Target, a barstar (barnase inhibitor) domain-containing protein from Micromonospora: MIEGYAFGLPSWLSIADACPTDASGERTVLPAARARSRAGLFTALVGALDLPGHVGRNWDALADSLRDRLDAGPLTLVVDEAAQLLADEPVGHLGLLLAVLGGAAGDAPHPLRVVLRDAPERVPDVRRRTARALPRR

Starting minibinder, 67 residues: SKDMYQLIKEEIENSPDTEEEIAKKAEAEARRRGEPEFTPRLIMRLVKFFAEFARLYEEANGIPRRR

Folding the sequences together gives this model.
């Protein structure tokens, strides 16, 4: 298990069957059951990140909001029931989300950690969906 | 019939073009399709992320890097 994770995912992203106990900085939970669609995702992120109500519901606005949040300190985002994340959308939406999260993780002064968590029996599905969302050469 | 996400992903996977060239092509295509959500900013985020992830995948699986 340990060796496989080091090869397949960027350092800010992990897939797990348990909630981390030693989160860096503030930990917040994104309930993926409420984020199966694009619209549900943005609503759930407003709650999880405590965003202003006037923030646009688009990927660029999310990127800006994440950057602003990470200026204030580190963040660990735990996605509960991650197999459901954007499950009602084409796989490209998961890829868009990961690209926005990855940009924030790489650009911000404080670290972002993202944990895609689900029950052990669904973790393989989370891995497969993540692999399908990302490019290979 | 491919959406913009799939087009950009396939360009990153298969094209010898630079990130900047791929982004410019994608910007032109998004304008042609009338897809305003795919702004130049979002397209560049996707291109940079996909290119970096593809390099990480190659390293993790022992595929020689090209640069």
């Amino acid at each position: 298990m340990i060796e496989g994770y080091a090869f397949g995912l960027p350092s800010w992203l992990s897939i797990a069957d348990a909630c981390p106990t030693d989160a860096s900085g503030e930990r917040t939970v994104l309930p993926a059951a409420r984020a199966r669609s694009r619209a549900g995702l943005f609503t759930a992120l407003v709650g999880a990140l405590d965003l202003p109500g006037h923030v646009g519901r688009n990927w660029d606005a999310l990127a800006d909001s994440l950057r602003d949040r990470l200026d204030a300190g580190p963040l660990t985002l735990v996605v509960d029931e991650a197999a459901q994340l954007l499950a009602d959308e084409p796989v490209g939406h998961l890829g868009l989300l990961l690209a926005v999260l990855g940009g924030a993780a790489g650009d911000a002064p404080h670290p972002l950690r993202v944990v895609l968590r689900d029950a052990p029996e669904r973790v393989p599905d989370v891995r497969r969906r993540t692999a399908r969302a990302l490019p290979r050469r | 019939s491919k959406d913009m996400y799939q087009l950009i992903k396939e360009e990153i996977e298969n094209s010898p073009d630079t990130e900047e060239e791929i982004a410019k092509k994608a910007e032109a295509e998004a304008r042609r399709r009338g897809e305003p959500e795919f702004t130049p900013r979002l397209i560049m985020r996707l291109v940079k992320f996909f290119a970096e992830f593809a390099r990480l995948y190659e390293e993790a699986n022992g595929i020689p890097r090209r640069r």

The site on the target includes an acidic pair, Asp60 and Asp64, a nonpolar surface around Trp59, Leu96 and Ala99, and a tail running from Leu134 through Pro135 and Arg136 to Arg137. The binder meets it mainly with helices 1 and 3 and the loop before helix 3. All structures and outcomes here come from computation, with nothing measured. Each variant is compared with its parent, the best design so far.

## Loop and helix 3

What happens with T39S, L46Y, F53Y and L56R together?

The variant ranks worse. Binder Ser39 keeps the hydrogen bond to target Asp60, and both tyrosines touch more of the target, but Arg56 only grazes target Pro10, where leucine packs. The extra contacts bring no net gain, and no single replacement can be blamed.

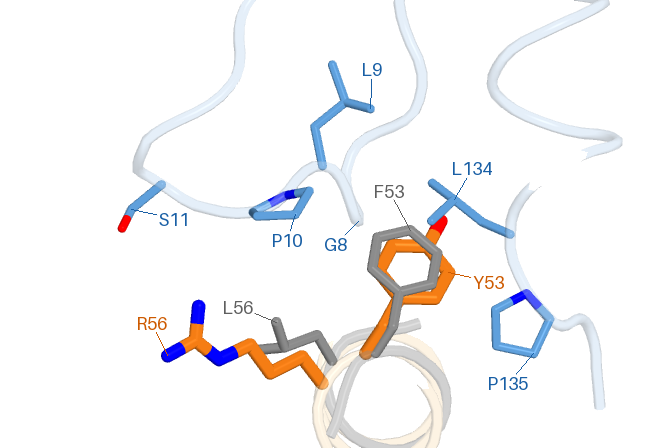
F53Y and L56R near target Pro10, Leu134 and Pro135, with old side chains gray, new ones orange and target residues blue. Each close-up shows one of several predicted models, with close polar atoms joined by dashes; some don't hold up in repeat predictions, and the text doesn't count them.

## Position 41

How does R41V, early in helix 3, fare alone?

It ranks worse. Arginine forms a salt bridge with target Asp64, whereas valine just brushes Asp60. This acidic patch probably favors a long, positively charged side chain.

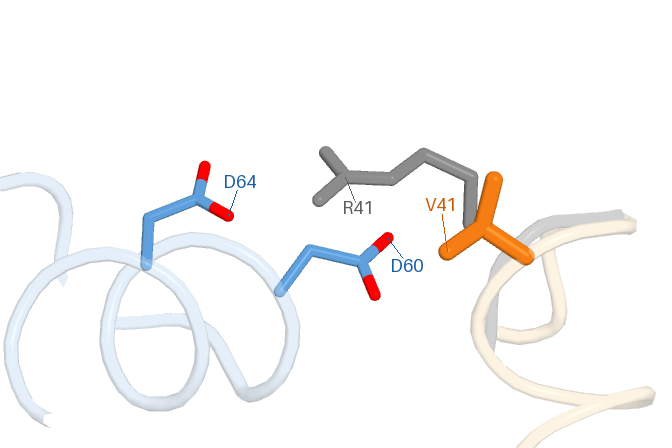
R41V beside target Asp60 and Asp64.

## Both helices

What do E13Q, L42V, L56W and Y57H do?

Together they rank far worse. Binder Gln13 still bonds to the backbone of target Arg136, and Trp56 still meets target Pro10. However, the shorter Val42 largely loses target Trp59 and Leu96, and His57 gives up tyrosine's contact with Arg136. Lost packing is a plausible cause.

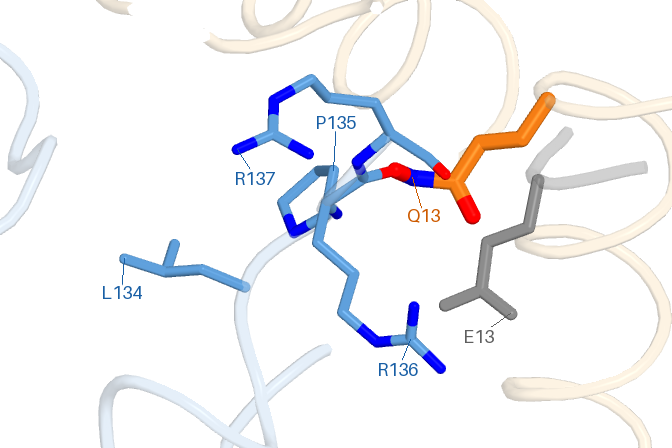
E13Q beside target Pro135, Arg136 and Arg137.

## Positions 12, 39, 42 and 50

Where do I12E, T39Q, L42K and F50P leave the design?

It ranks far worse, and the binder cannot be placed reliably on the target. Chemistry suggests two suspects: binder Lys42 brings charge to a nonpolar contact, and Pro50 may disrupt helix 3.

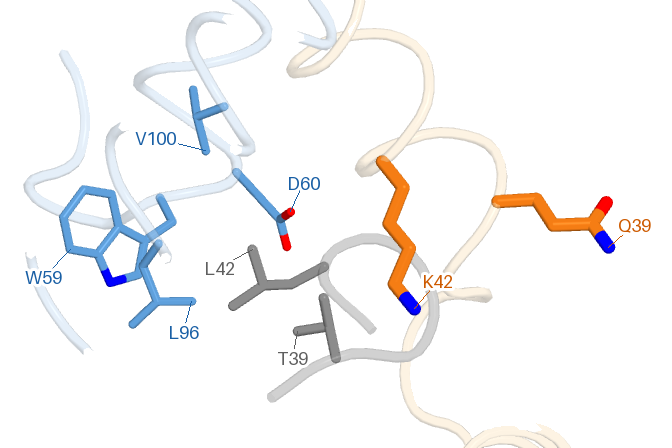
L42K and T39Q, overlaid on the parent's pose, near target Trp59, Asp60 and Leu96.

## Position 54

What follows from A54L in helix 3?

The variant ranks better and becomes the parent. Alanine hardly reaches the target's tail, while leucine rests against Pro135, Arg136 and Arg137. Binder Glu58 also gains a salt bridge to Arg137, so the larger side chain may both fill space and help position the tail.

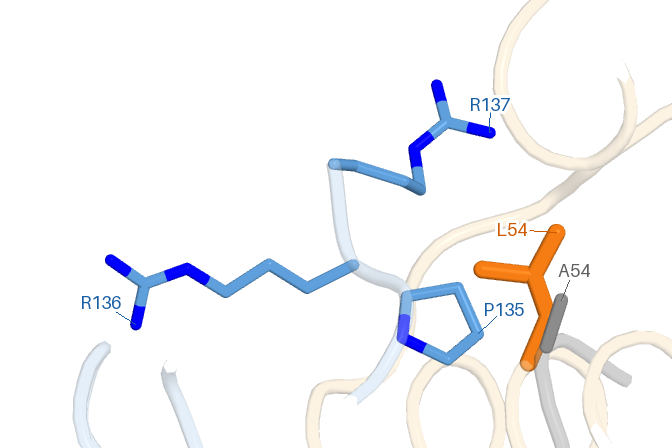
A54L beside target Pro135, Arg136 and Arg137.

## Positions 13, 45, 50 and 65

How does this parent respond to E13Y, R45H, F50L and R65Y?

The result ranks far worse. Binder His45 lacks arginine's salt bridge to target Asp60, and binder Glu58 loses its bridge to target Arg137, which the new Tyr13 contacts. Leucine at 50 still meets target Pro135. The broken charge pairs offer a likely explanation.

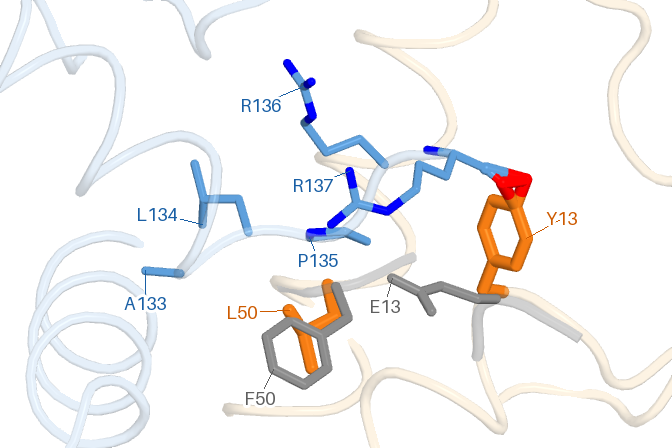
E13Y and F50L along target residues Ala133 to Arg137.

## Two glutamates

What if E13A and E58Q remove two negative charges?

The pair ranks worse. Binder Ala13 gives up contact with target Pro135 and the hydrogen bond to Arg136's backbone, although its own backbone bonds to Arg137. Neutral Gln58 cannot keep the binder's salt bridge to Arg137. Either loss could loosen the tail.

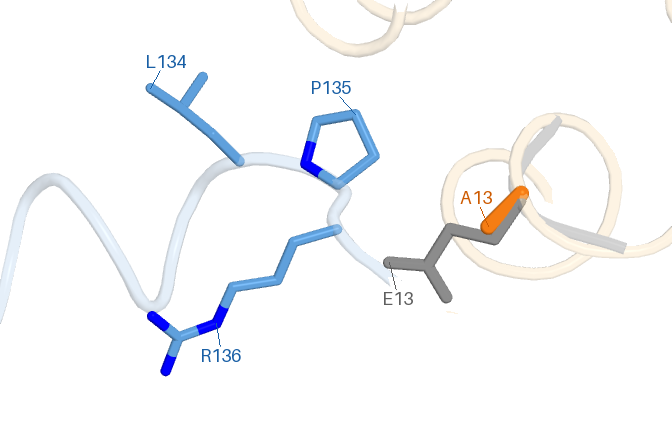
E13A near target Leu134, Pro135 and Arg136.

## Glutamines and leucines

How do E13Q, E37L, F50L and F53Q compare?

They rank better, and all four carry forward. Binder Gln13 keeps the bond to target Arg136's backbone and adds packing there, while Leu50 and Gln53 retain the phenylalanines' partners. Binder Leu37 forfeits a salt bridge to target Arg38, but binder Arg45 gains one to target Asp64.

Credit cannot be assigned individually. E13Q and F50L also appear in earlier variants that rank far worse, so a group's outcome is no verdict on each member.

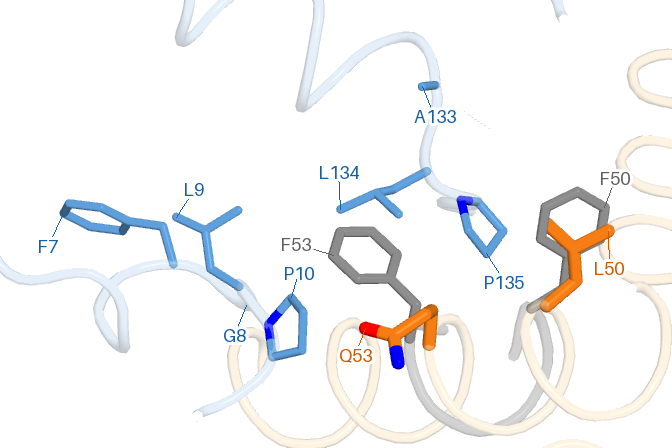
F53Q and F50L near target Pro10, Leu134 and Pro135.

## Positions 50 and 63

What comes of L50I with I63W, in the binder's closing loop?

This variant ranks far worse. Isoleucine still meets target Pro135, and tryptophan adds packing against Arg137, so local contacts do not explain it. The cost may lie in helix 1, where binder Tyr5, Lys9 and Gln13 lose contacts with target Leu96, Arg132 and Pro135, respectively.

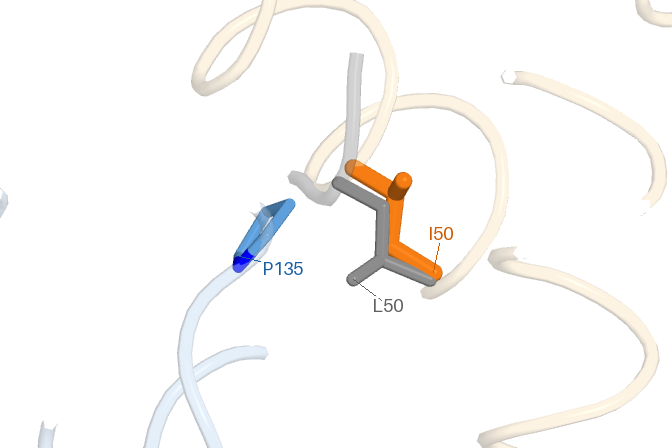
L50I beside target Pro135.

## Positions 5, 53, 58 and 60

What is the effect of Y5Q, Q53I, E58R and A60S?

The combination ranks far worse. Binder Gln5 bonds to target Gly92's backbone but lacks the ring that lies across Gly92, Gly95 and Leu96. Binder Arg58 finds no lasting partner. A new hydrogen bond from binder Ser60 to target Gly8 apparently cannot compensate.

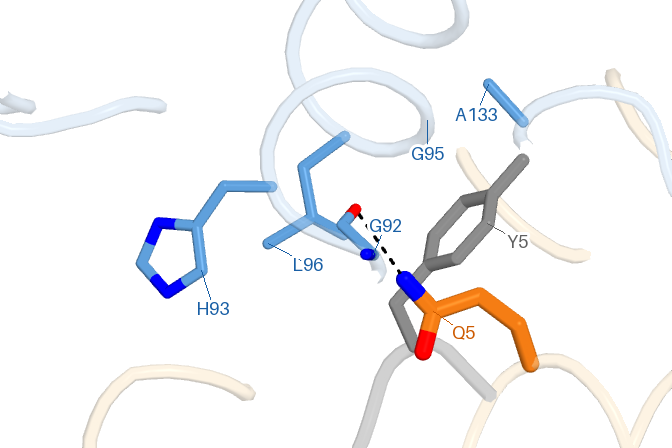
Y5Q near target Gly92, Gly95, Leu96 and Ala133.

## Position 58

And E58R by itself?

Alone, it ranks worse. The salt bridge to target Arg137 gives way to neighboring positive charges, which probably repel. The smaller setback suggests that the previous variant's other replacements add a cost of their own.

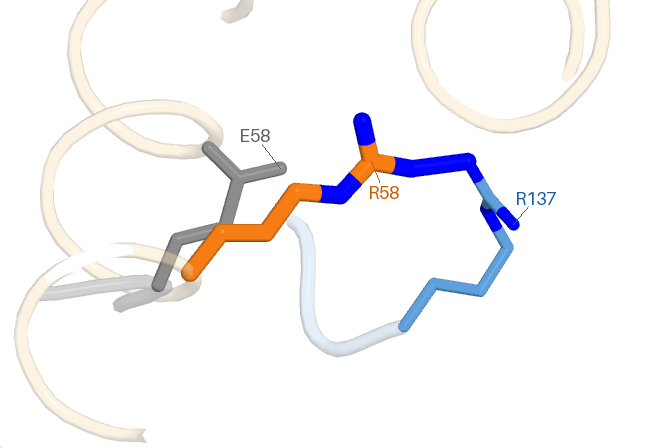
E58R beside target Arg137.

## Position 3

Does D3L, near the binder's N-terminus, change the ranking?

The variant ranks about the same, and the parent stays. A hydrogen bond to target Gly92's backbone is exchanged for packing against that residue, seemingly an even trade.

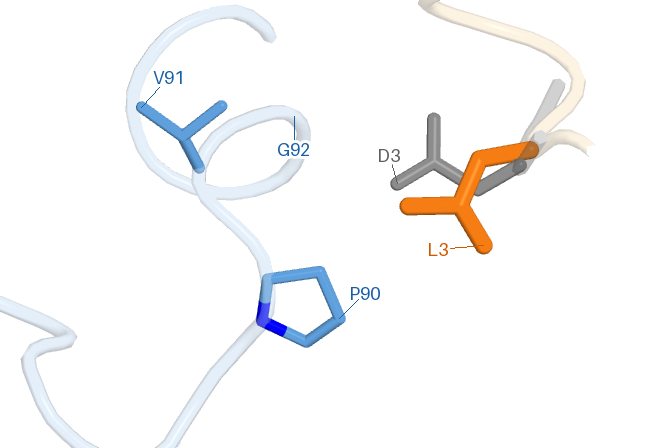
D3L near target Pro90, Val91 and Gly92.

## Positions 5, 45, 58 and 63

Where does a variant with Y5T, R45F, E58T and I63D land?

It ranks far worse, with no dependable bound arrangement. The replacements remove the binder's Tyr5 ring and side chains that bridge to target Asp60, Asp64 and Arg137, perhaps too many anchors to lose at once.

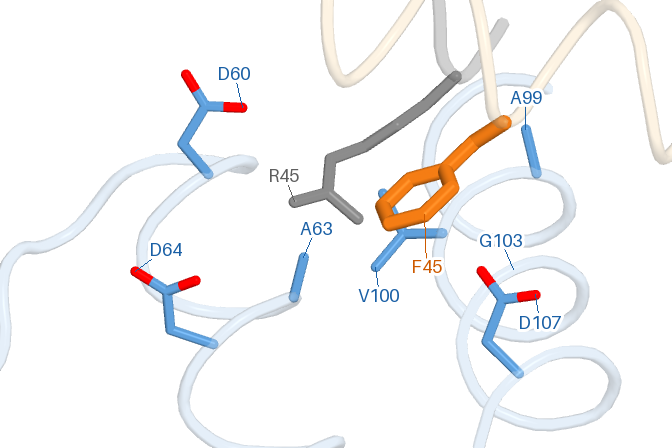
R45F near target Asp60, Ala63 and Asp64.

## Positions 38 and 46

What about F38Y in the loop with L46V in helix 3?

This pair ranks better and gives the next parent. Tyrosine keeps phenylalanine's contact with target Leu96, while valine mostly withdraws from it. Binder Leu37 now lies against target Arg38 and Trp59, and binder Tyr5 against target Ala133. A smaller residue at 46 may let the surfaces settle together, though neither replacement is tested alone.

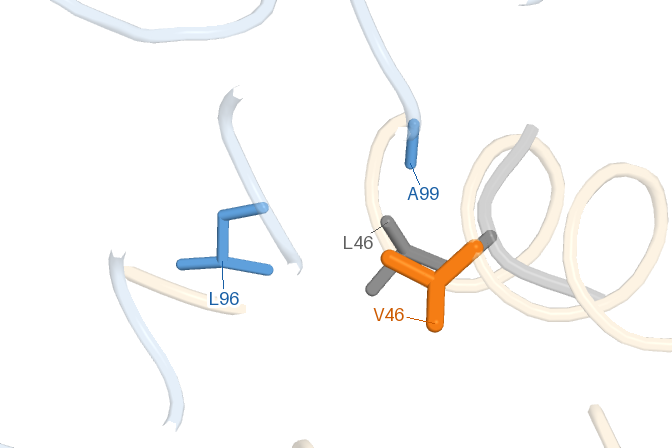
L46V near target Leu96 and Ala99.

## Positions 3, 9, 38 and 41

How do D3K, K9R, Y38L and R41H fare?

They rank worse. Binder Arg9 and Leu38 preserve their predecessors' contacts, but His41 loses the salt bridge to target Asp64, echoing R41V. Binder Leu37 and Leu42 also lose packing with target Trp59 and Leu96, respectively, so the cost may be shared.

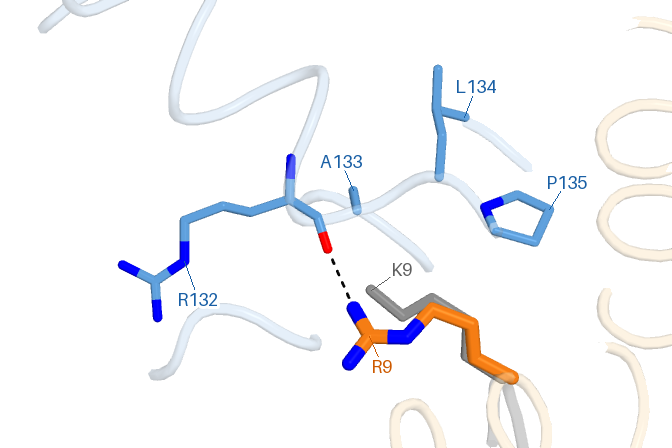
K9R near target Arg132 and Pro135.

## Positions 5 and 9

What happens when Y5T and K9Y shift the tyrosine one turn along helix 1?

The design ranks far worse. Threonine only skims target Leu96 and loses the bond to Ala133's backbone. Binder Tyr9 reaches target Pro135 and Arg137 but drops lysine's bond to Arg132, while binder Gln13 loses its tail contacts. A ring at 9 apparently cannot substitute for one at 5.

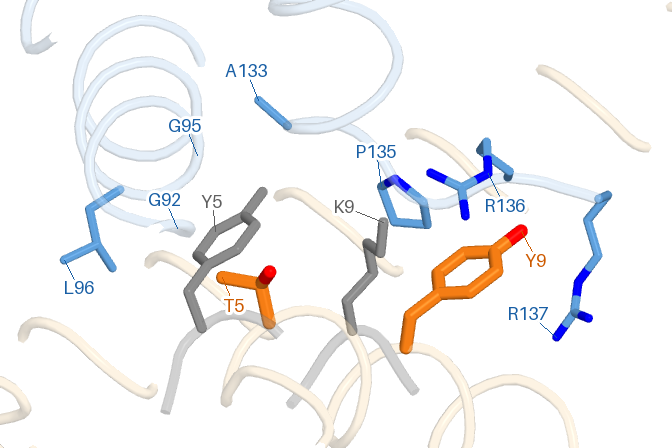
K9Y and Y5T near target Gly92, Leu96, Ala133 and Pro135.

## What the target favors

The best design carries E13Q, E37L, F38Y, L46V, F50L, F53Q and A54L, and ranks far better than the start, with a confidently predicted interface.

Its sequence: SKDMYQLIKEEIQNSPDTEEEIAKKAEAEARRRGEPLYTPRLIMRVVKFLAEQLRLYEEANGIPRRR

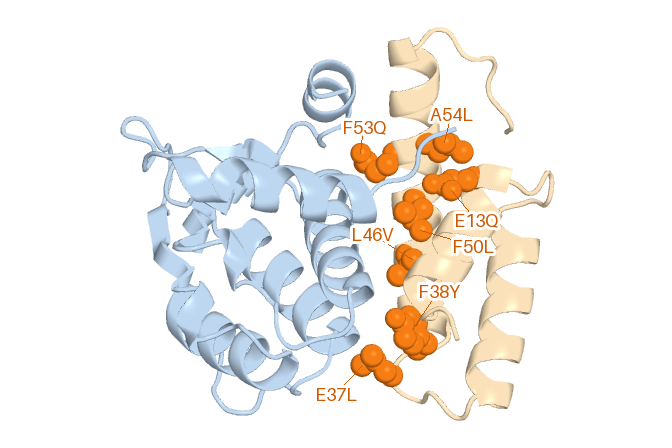
The final complex, with the target pale blue, the binder pale orange and side chains that differ from the start as orange spheres.

The predictions favor complementary charges: binder arginines at 41 and 45 facing target Asp60 and Asp64, and glutamate at 58 facing target Arg137. Along the target's tail they favor binder leucines at 50 and 54, tyrosine at 57, and Lys9 and Gln13 hydrogen bonding to the target backbone. On the nonpolar surface, they favor binder Tyr5 across target Gly92, Gly95 and Leu96, with binder Leu42 against target Trp59 and Leu96.

Single replacements support the binder's Arg41, Leu54 and Glu58; the rest is inferred from contacts and grouped changes. The predictions argue against removing or reversing the charges at 41, 45 and 58, shrinking residues 5 or 42, or placing proline within helix 3. Bulk seems useful only where it fits: enlarging residue 54 helps, yet the best design has smaller side chains than the start at 46, 50 and 53.